Fitting a minibinder to a DUF7907 domain

The site posed a problem of mixed chemistry. Its strands and loops exposed tyrosine rings, small polar side chains, acidic groups and bare backbone around glycines, so a binder had to cover the nonpolar patches while finding partners for the polar atoms it buried. The target was a DUF7907 domain-containing protein from leotiomyceta, and the binder was a 69-residue miniprotein.

Target sequence: MISKLSLPLFLLTLRATAQSTTPTTTAPLPTLSPDWFFIRAVEEPNYHSYLQSSPTETPGIAVLDANTKAGQFNIISGQLVYQLSGNGSLYMNVENPADKTQRKLTTSFNKTENAYGEFAFQGDTVTWSVEDIDRPNTGAWLVCEKQQLFINTGSYGYETPEGCSDATIHSYGGSTPDV

Starting binder: MKYILRKFSVDPEGNVEFLFTQELNEKEKEKIVKKKGFKLVDEDVEKFVFPPKITSDGYKYVSVIERIE

All structures and binding effects described here were computed, and would need confirmation by experiment. In the starting model, the binder's second strand lay against target Q122, G123, N137 and Y156, its first helix met target Y158, and a loop and its fifth strand reached target R40, Y47, H170 and Y172. Each step was compared with the incumbent, the best design up to that point. Mutations always refer to the binder.

The first step, F18R, was predicted to impair binding. F18, on the second strand, had only grazed target Q122 and G123, and the arginine found no lasting partner. Such marginal contacts explained little, although the ring may have helped support the strand.

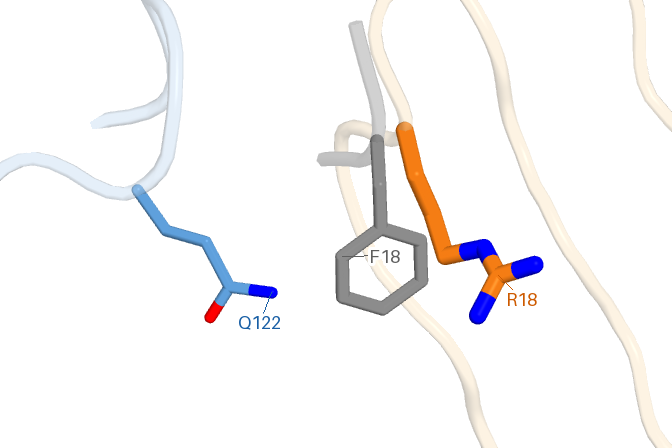
F18R beside target Q122, with the old side chain in gray, the new one in orange and target residues in blue. The close-ups each come from a single predicted structure, whose polar contacts are dashed; only those that persist from model to model count as bonds in the text.

With Y61V, on the fifth strand, predicted binding was far weaker. The tyrosine had rested against target V42 and H170 and hydrogen-bonded to target D124, whereas the valine variant could not be placed reliably on the target. Valine suits a strand, but it probably lacked the reach and the polar tip needed here.

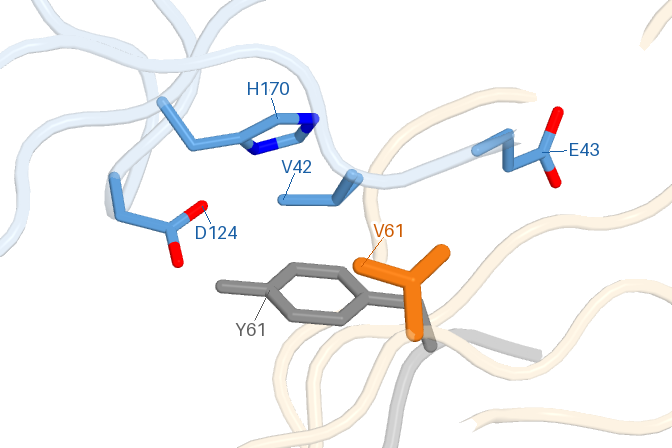
Y61V with target V42, E43, D124 and H170.

The next step combined L5F and Q22L, and the calculation strongly disfavored it. L5, on the first strand, had just brushed target Y156. Q22, on the second, had nestled among target P136, N137, S155 and Y156, hydrogen-bonding to N137 and the backbone of Y156. No dependable complex emerged. Leucine cannot make those bonds, but the pair did not reveal which mutation was responsible.

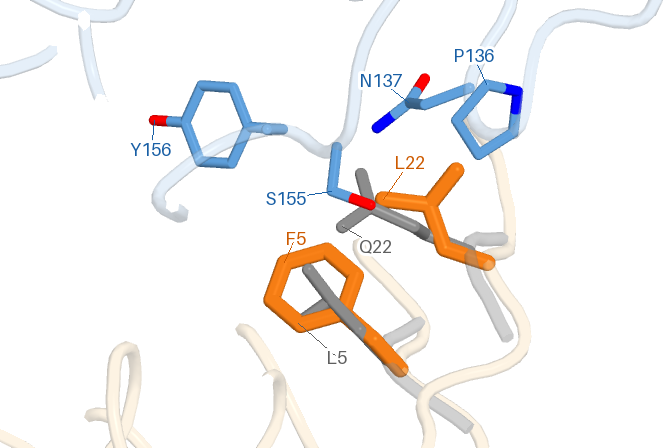
Q22L and L5F, overlaid on the earlier pose, with target P136, N137, S155 and Y156.

Q22Y alone was expected to give a much weaker binder. Again the model offered no trustworthy binding mode. Tyrosine can hydrogen-bond, but its hydroxyl sits at the end of a rigid ring, and presumably could not stand in for the glutamine amide between target N137 and Y156.

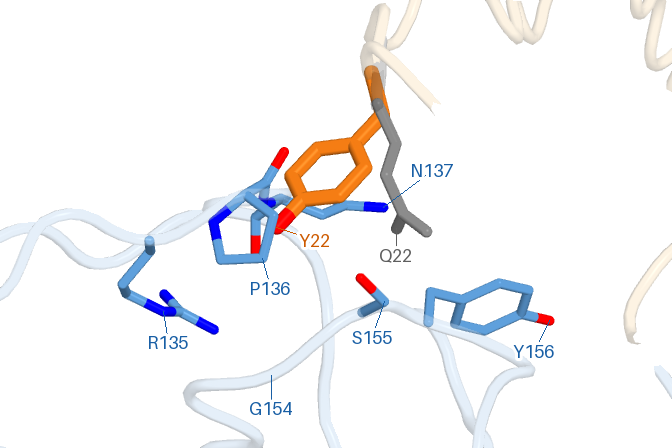
Q22Y, overlaid on the earlier pose, with target R135, P136, N137, G154, S155 and Y156.

F20W was predicted to improve binding. On the second strand, phenylalanine had covered target N137 and T168, and tryptophan kept both while extending to target T125 and Y156. The broader ring apparently filled this patch well enough to outweigh a lost hydrogen bond between binder K7 and target T168. The W20 design became the incumbent.

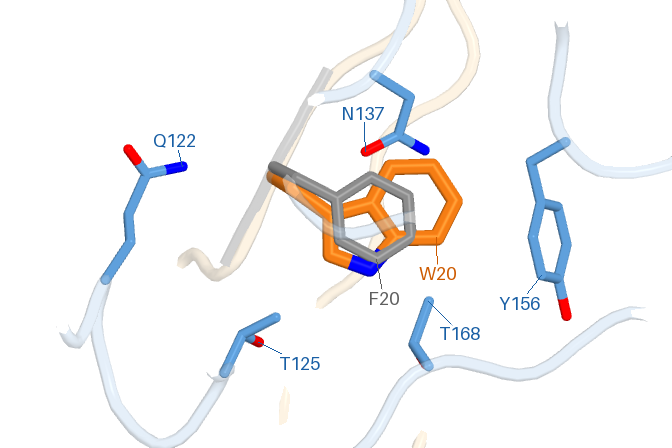
F20W with target Q122, T125, N137, Y156 and T168.

When W20F was paired with S56K, predicted binding was weaker. Position 20 gave up target T125 and Y156, and the K7 bond to T168 returned. In the binder's loop, S56 had hydrogen-bonded to target D178, but lysine merely skimmed target Y47, D178 and V179, forming no salt bridge. Binder I32 also left target Y158. Undoing the previous gain could have sufficed, so the lysine's own effect remained uncertain.

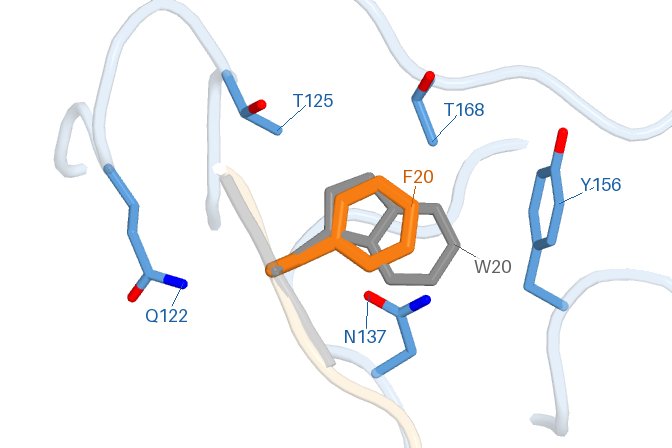
W20F with target Q122, T125, N137, Y156 and T168.

Q22A was heavily disfavored by the calculation. Alanine removed the amide that had bonded to target N137 and Y156, and no reliable docking arrangement remained. Since both a larger and a smaller residue had now fared badly alone, the likely requirement was glutamine's particular reach and hydrogen bonding.

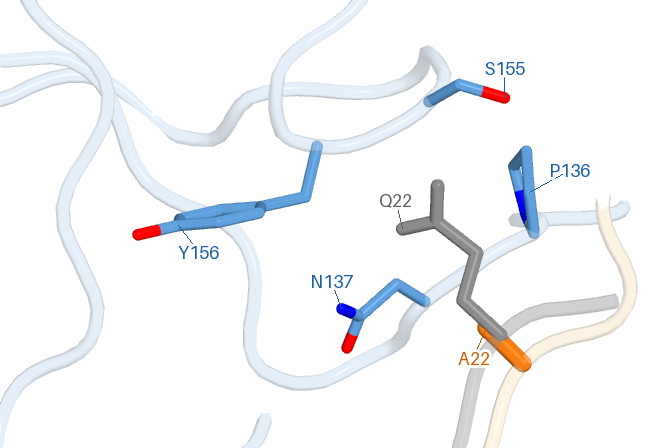
Q22A, overlaid on the earlier pose, with target P136, N137, S155 and Y156.

Y61L was predicted to impair binding severely. The incumbent's tyrosine lay against target V42, D124 and H170 and bonded to D124, while the leucine variant had no well-defined placement. A longer aliphatic group than valine thus seemed no substitute for a flat ring with a hydroxyl.

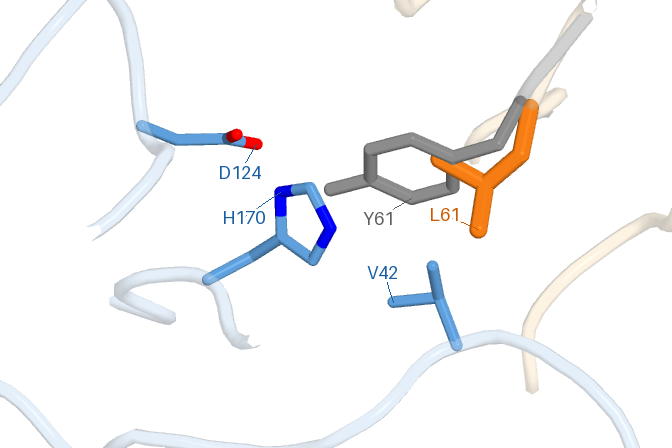
Y61L, overlaid on the earlier pose, with target V42, D124 and H170.

F18Y together with E28A was expected to make a far weaker binder. F18 had only a glancing contact with target Q122, while E28, on the first helix, had hydrogen-bonded to target S155 and leaned on Y158. The variant's position on the target was uncertain. Shortening residue 28 may have uncovered Y158, or the hydroxyl at 18 may have been unwelcome, but the two could not be separated.

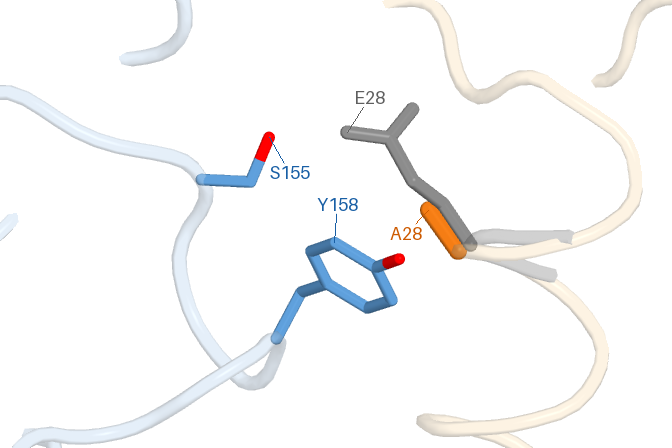
E28A, overlaid on the earlier pose, with target S155 and Y158.

With K31E, predicted binding was stronger. Like the lysine, the glutamate on the first helix lay against target Y158, but it added a hydrogen bond to the backbone of target E159. A carboxylate can accept a bond from a backbone NH, which lysine cannot, and that plausibly explained the gain despite the acidic neighbor. Binder Q22 also gained a bond to target S155, while I32 lost contact with Y158. K31E joined W20 in the incumbent.

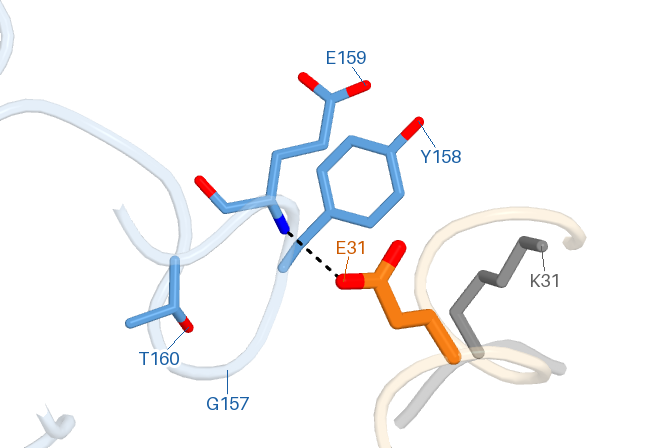
K31E with target G157, Y158, E159 and T160.

The calculation strongly disfavored the pairing of F50Y and Y61M. F50, in a loop, had scarcely reached target E43, and tyrosine there made no persistent contact. Methionine at 61 kept target V42 but lost D124 and H170. Elsewhere, binder L19 parted from target G123, Q22 from target P136, and K36 from its salt bridge with target E43. Earlier steps made position 61 the likelier cause, though this one did not isolate it.

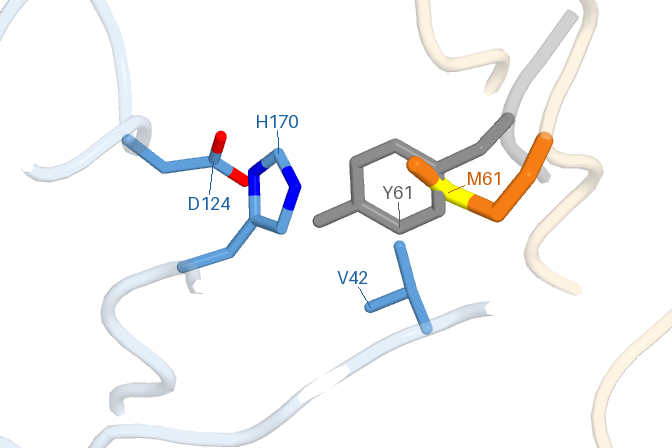
Y61M with target V42, D124 and H170.

E17M left predicted binding essentially unchanged. Both side chains on the second strand rested on target G123, suggesting that this contact did not need a charge. Binder T55 picked up target H48 without evident benefit, and the incumbent kept E17.

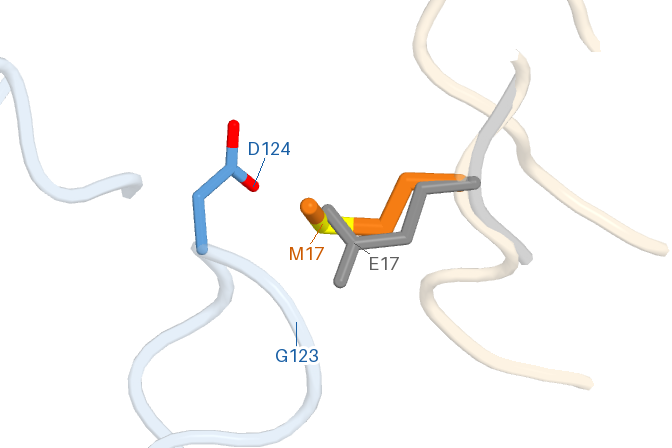
E17M with target G123 and D124.

For Y61N, predicted binding was much weaker. Asparagine retained target V42 but reached neither D124 nor H170. Other contacts shifted: binder K36 exchanged target E43 for D166, K7 regained its bond to target T168, Q22 lost its bond to target S155, and T55 left target Y47. A short polar group appeared no more able than the aliphatic ones to replace tyrosine.

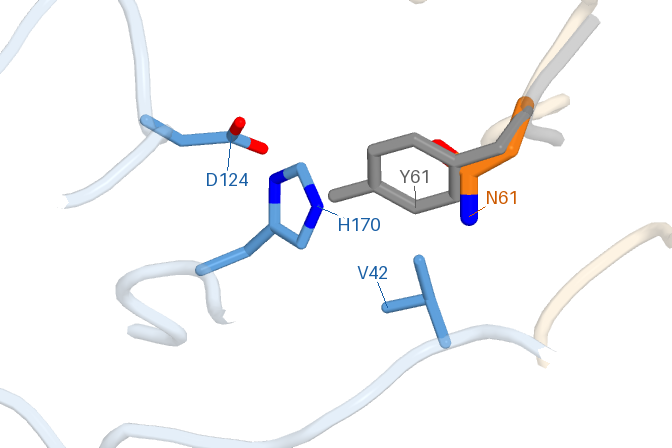
Y61N with target V42, D124 and H170.

W20Y was expected to yield a weaker binder. Tyrosine, like phenylalanine, covered target N137 and T168 without reaching T125 or Y156. The K7 bond to T168 reappeared, and the K36 salt bridge to target E43 disappeared. Ring area therefore seemed more useful at position 20 than a hydroxyl.

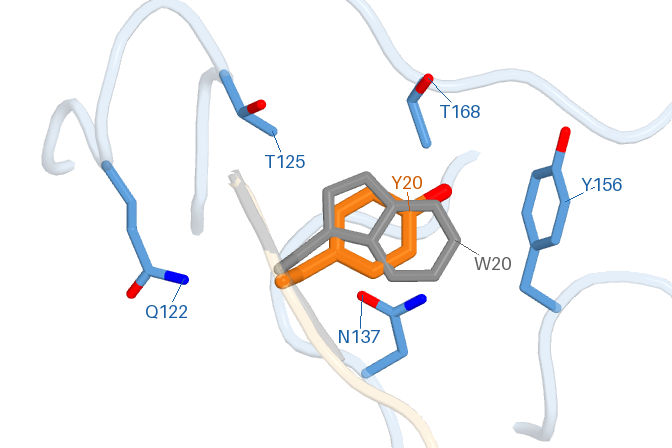
W20Y with target Q122, T125, N137, Y156 and T168.

L19N combined with E28M was favored by the calculation. On the second strand, asparagine preserved the backbone hydrogen bond to target Q122 and traded leucine's contact with G123 for a hydrogen bond to D124 and packing against T125. Binder S9 now bonded to target D124 too, E17 bonded to its backbone, and K7 settled against target T168. Methionine at 28 stayed on target Y158 without the bond to S155, so that bond was apparently dispensable here. W20 lost target T125, and Q22 lost target P136 and its bond to S155. The network around D124 was an attractive explanation, but neither mutation was tested alone. Both entered the incumbent.

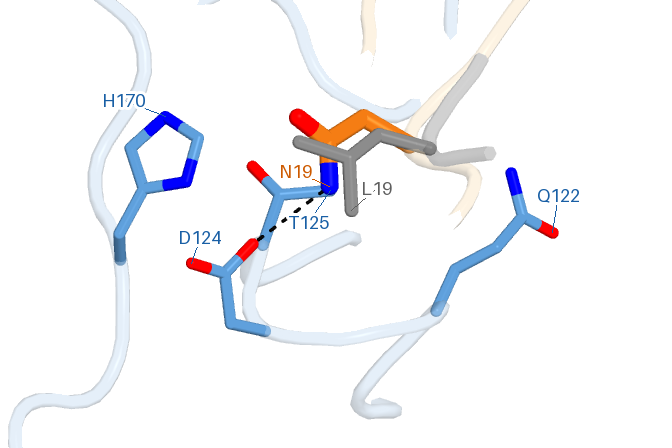
L19N, with the old binder overlaid on the new pose, beside target Q122, D124, T125 and H170.

P52A made no appreciable difference to predicted binding. Neither residue at this loop position held a consistent contact with the target, and the incumbent kept its proline.

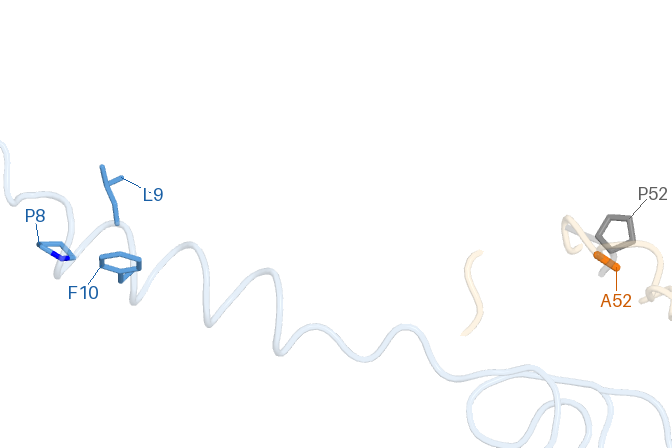
P52A with target P8, L9 and F10.

The best design overall therefore carried L19N, F20W, E28M and K31E. It was expected to be a much stronger binder than the starting design, and its interface was modelled with confidence.

Final binder: MKYILRKFSVDPEGNVEFNWTQELNEKMKEEIVKKKGFKLVDEDVEKFVFPPKITSDGYKYVSVIERIE

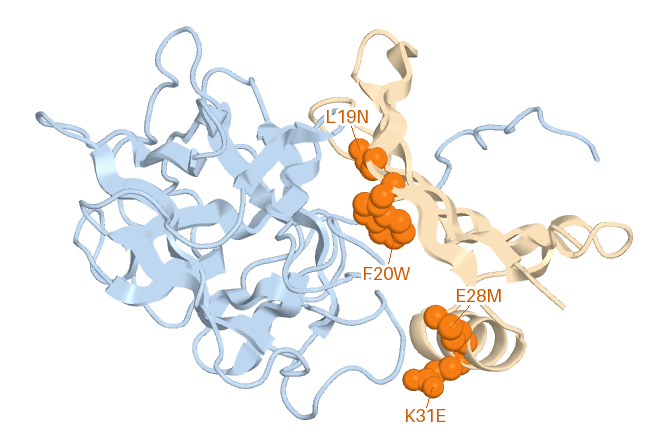
The final complex, with the target in pale blue, the binder in pale orange and side chains that differ from the start as orange spheres.

The predictions favored an interface carried by binder positions 20, 22 and 61. Position 20 preferred tryptophan's broad ring, which in the final model covered target N137, G139, Y156 and T168. Position 22 called for glutamine, bonding to target N137 and the Y156 backbone. Position 61 called for tyrosine against target V42 and H170, with its hydrogen bond going to D124 in earlier models and to R40 in the final one. Around these, the calculation favored glutamate at 31 for the target E159 backbone and, as a pair, asparagine at 19 for target D124 and methionine at 28 over target Y158. Salt bridges from binder K7, K36, K53 and D57 to target E43, D166, E44 and R40, respectively, went untested by mutation, while the changes tried at 17 and 52 were neutral. The predictions argued against smaller rings at 20, arginine at 18 and, above all, replacing Q22 or Y61.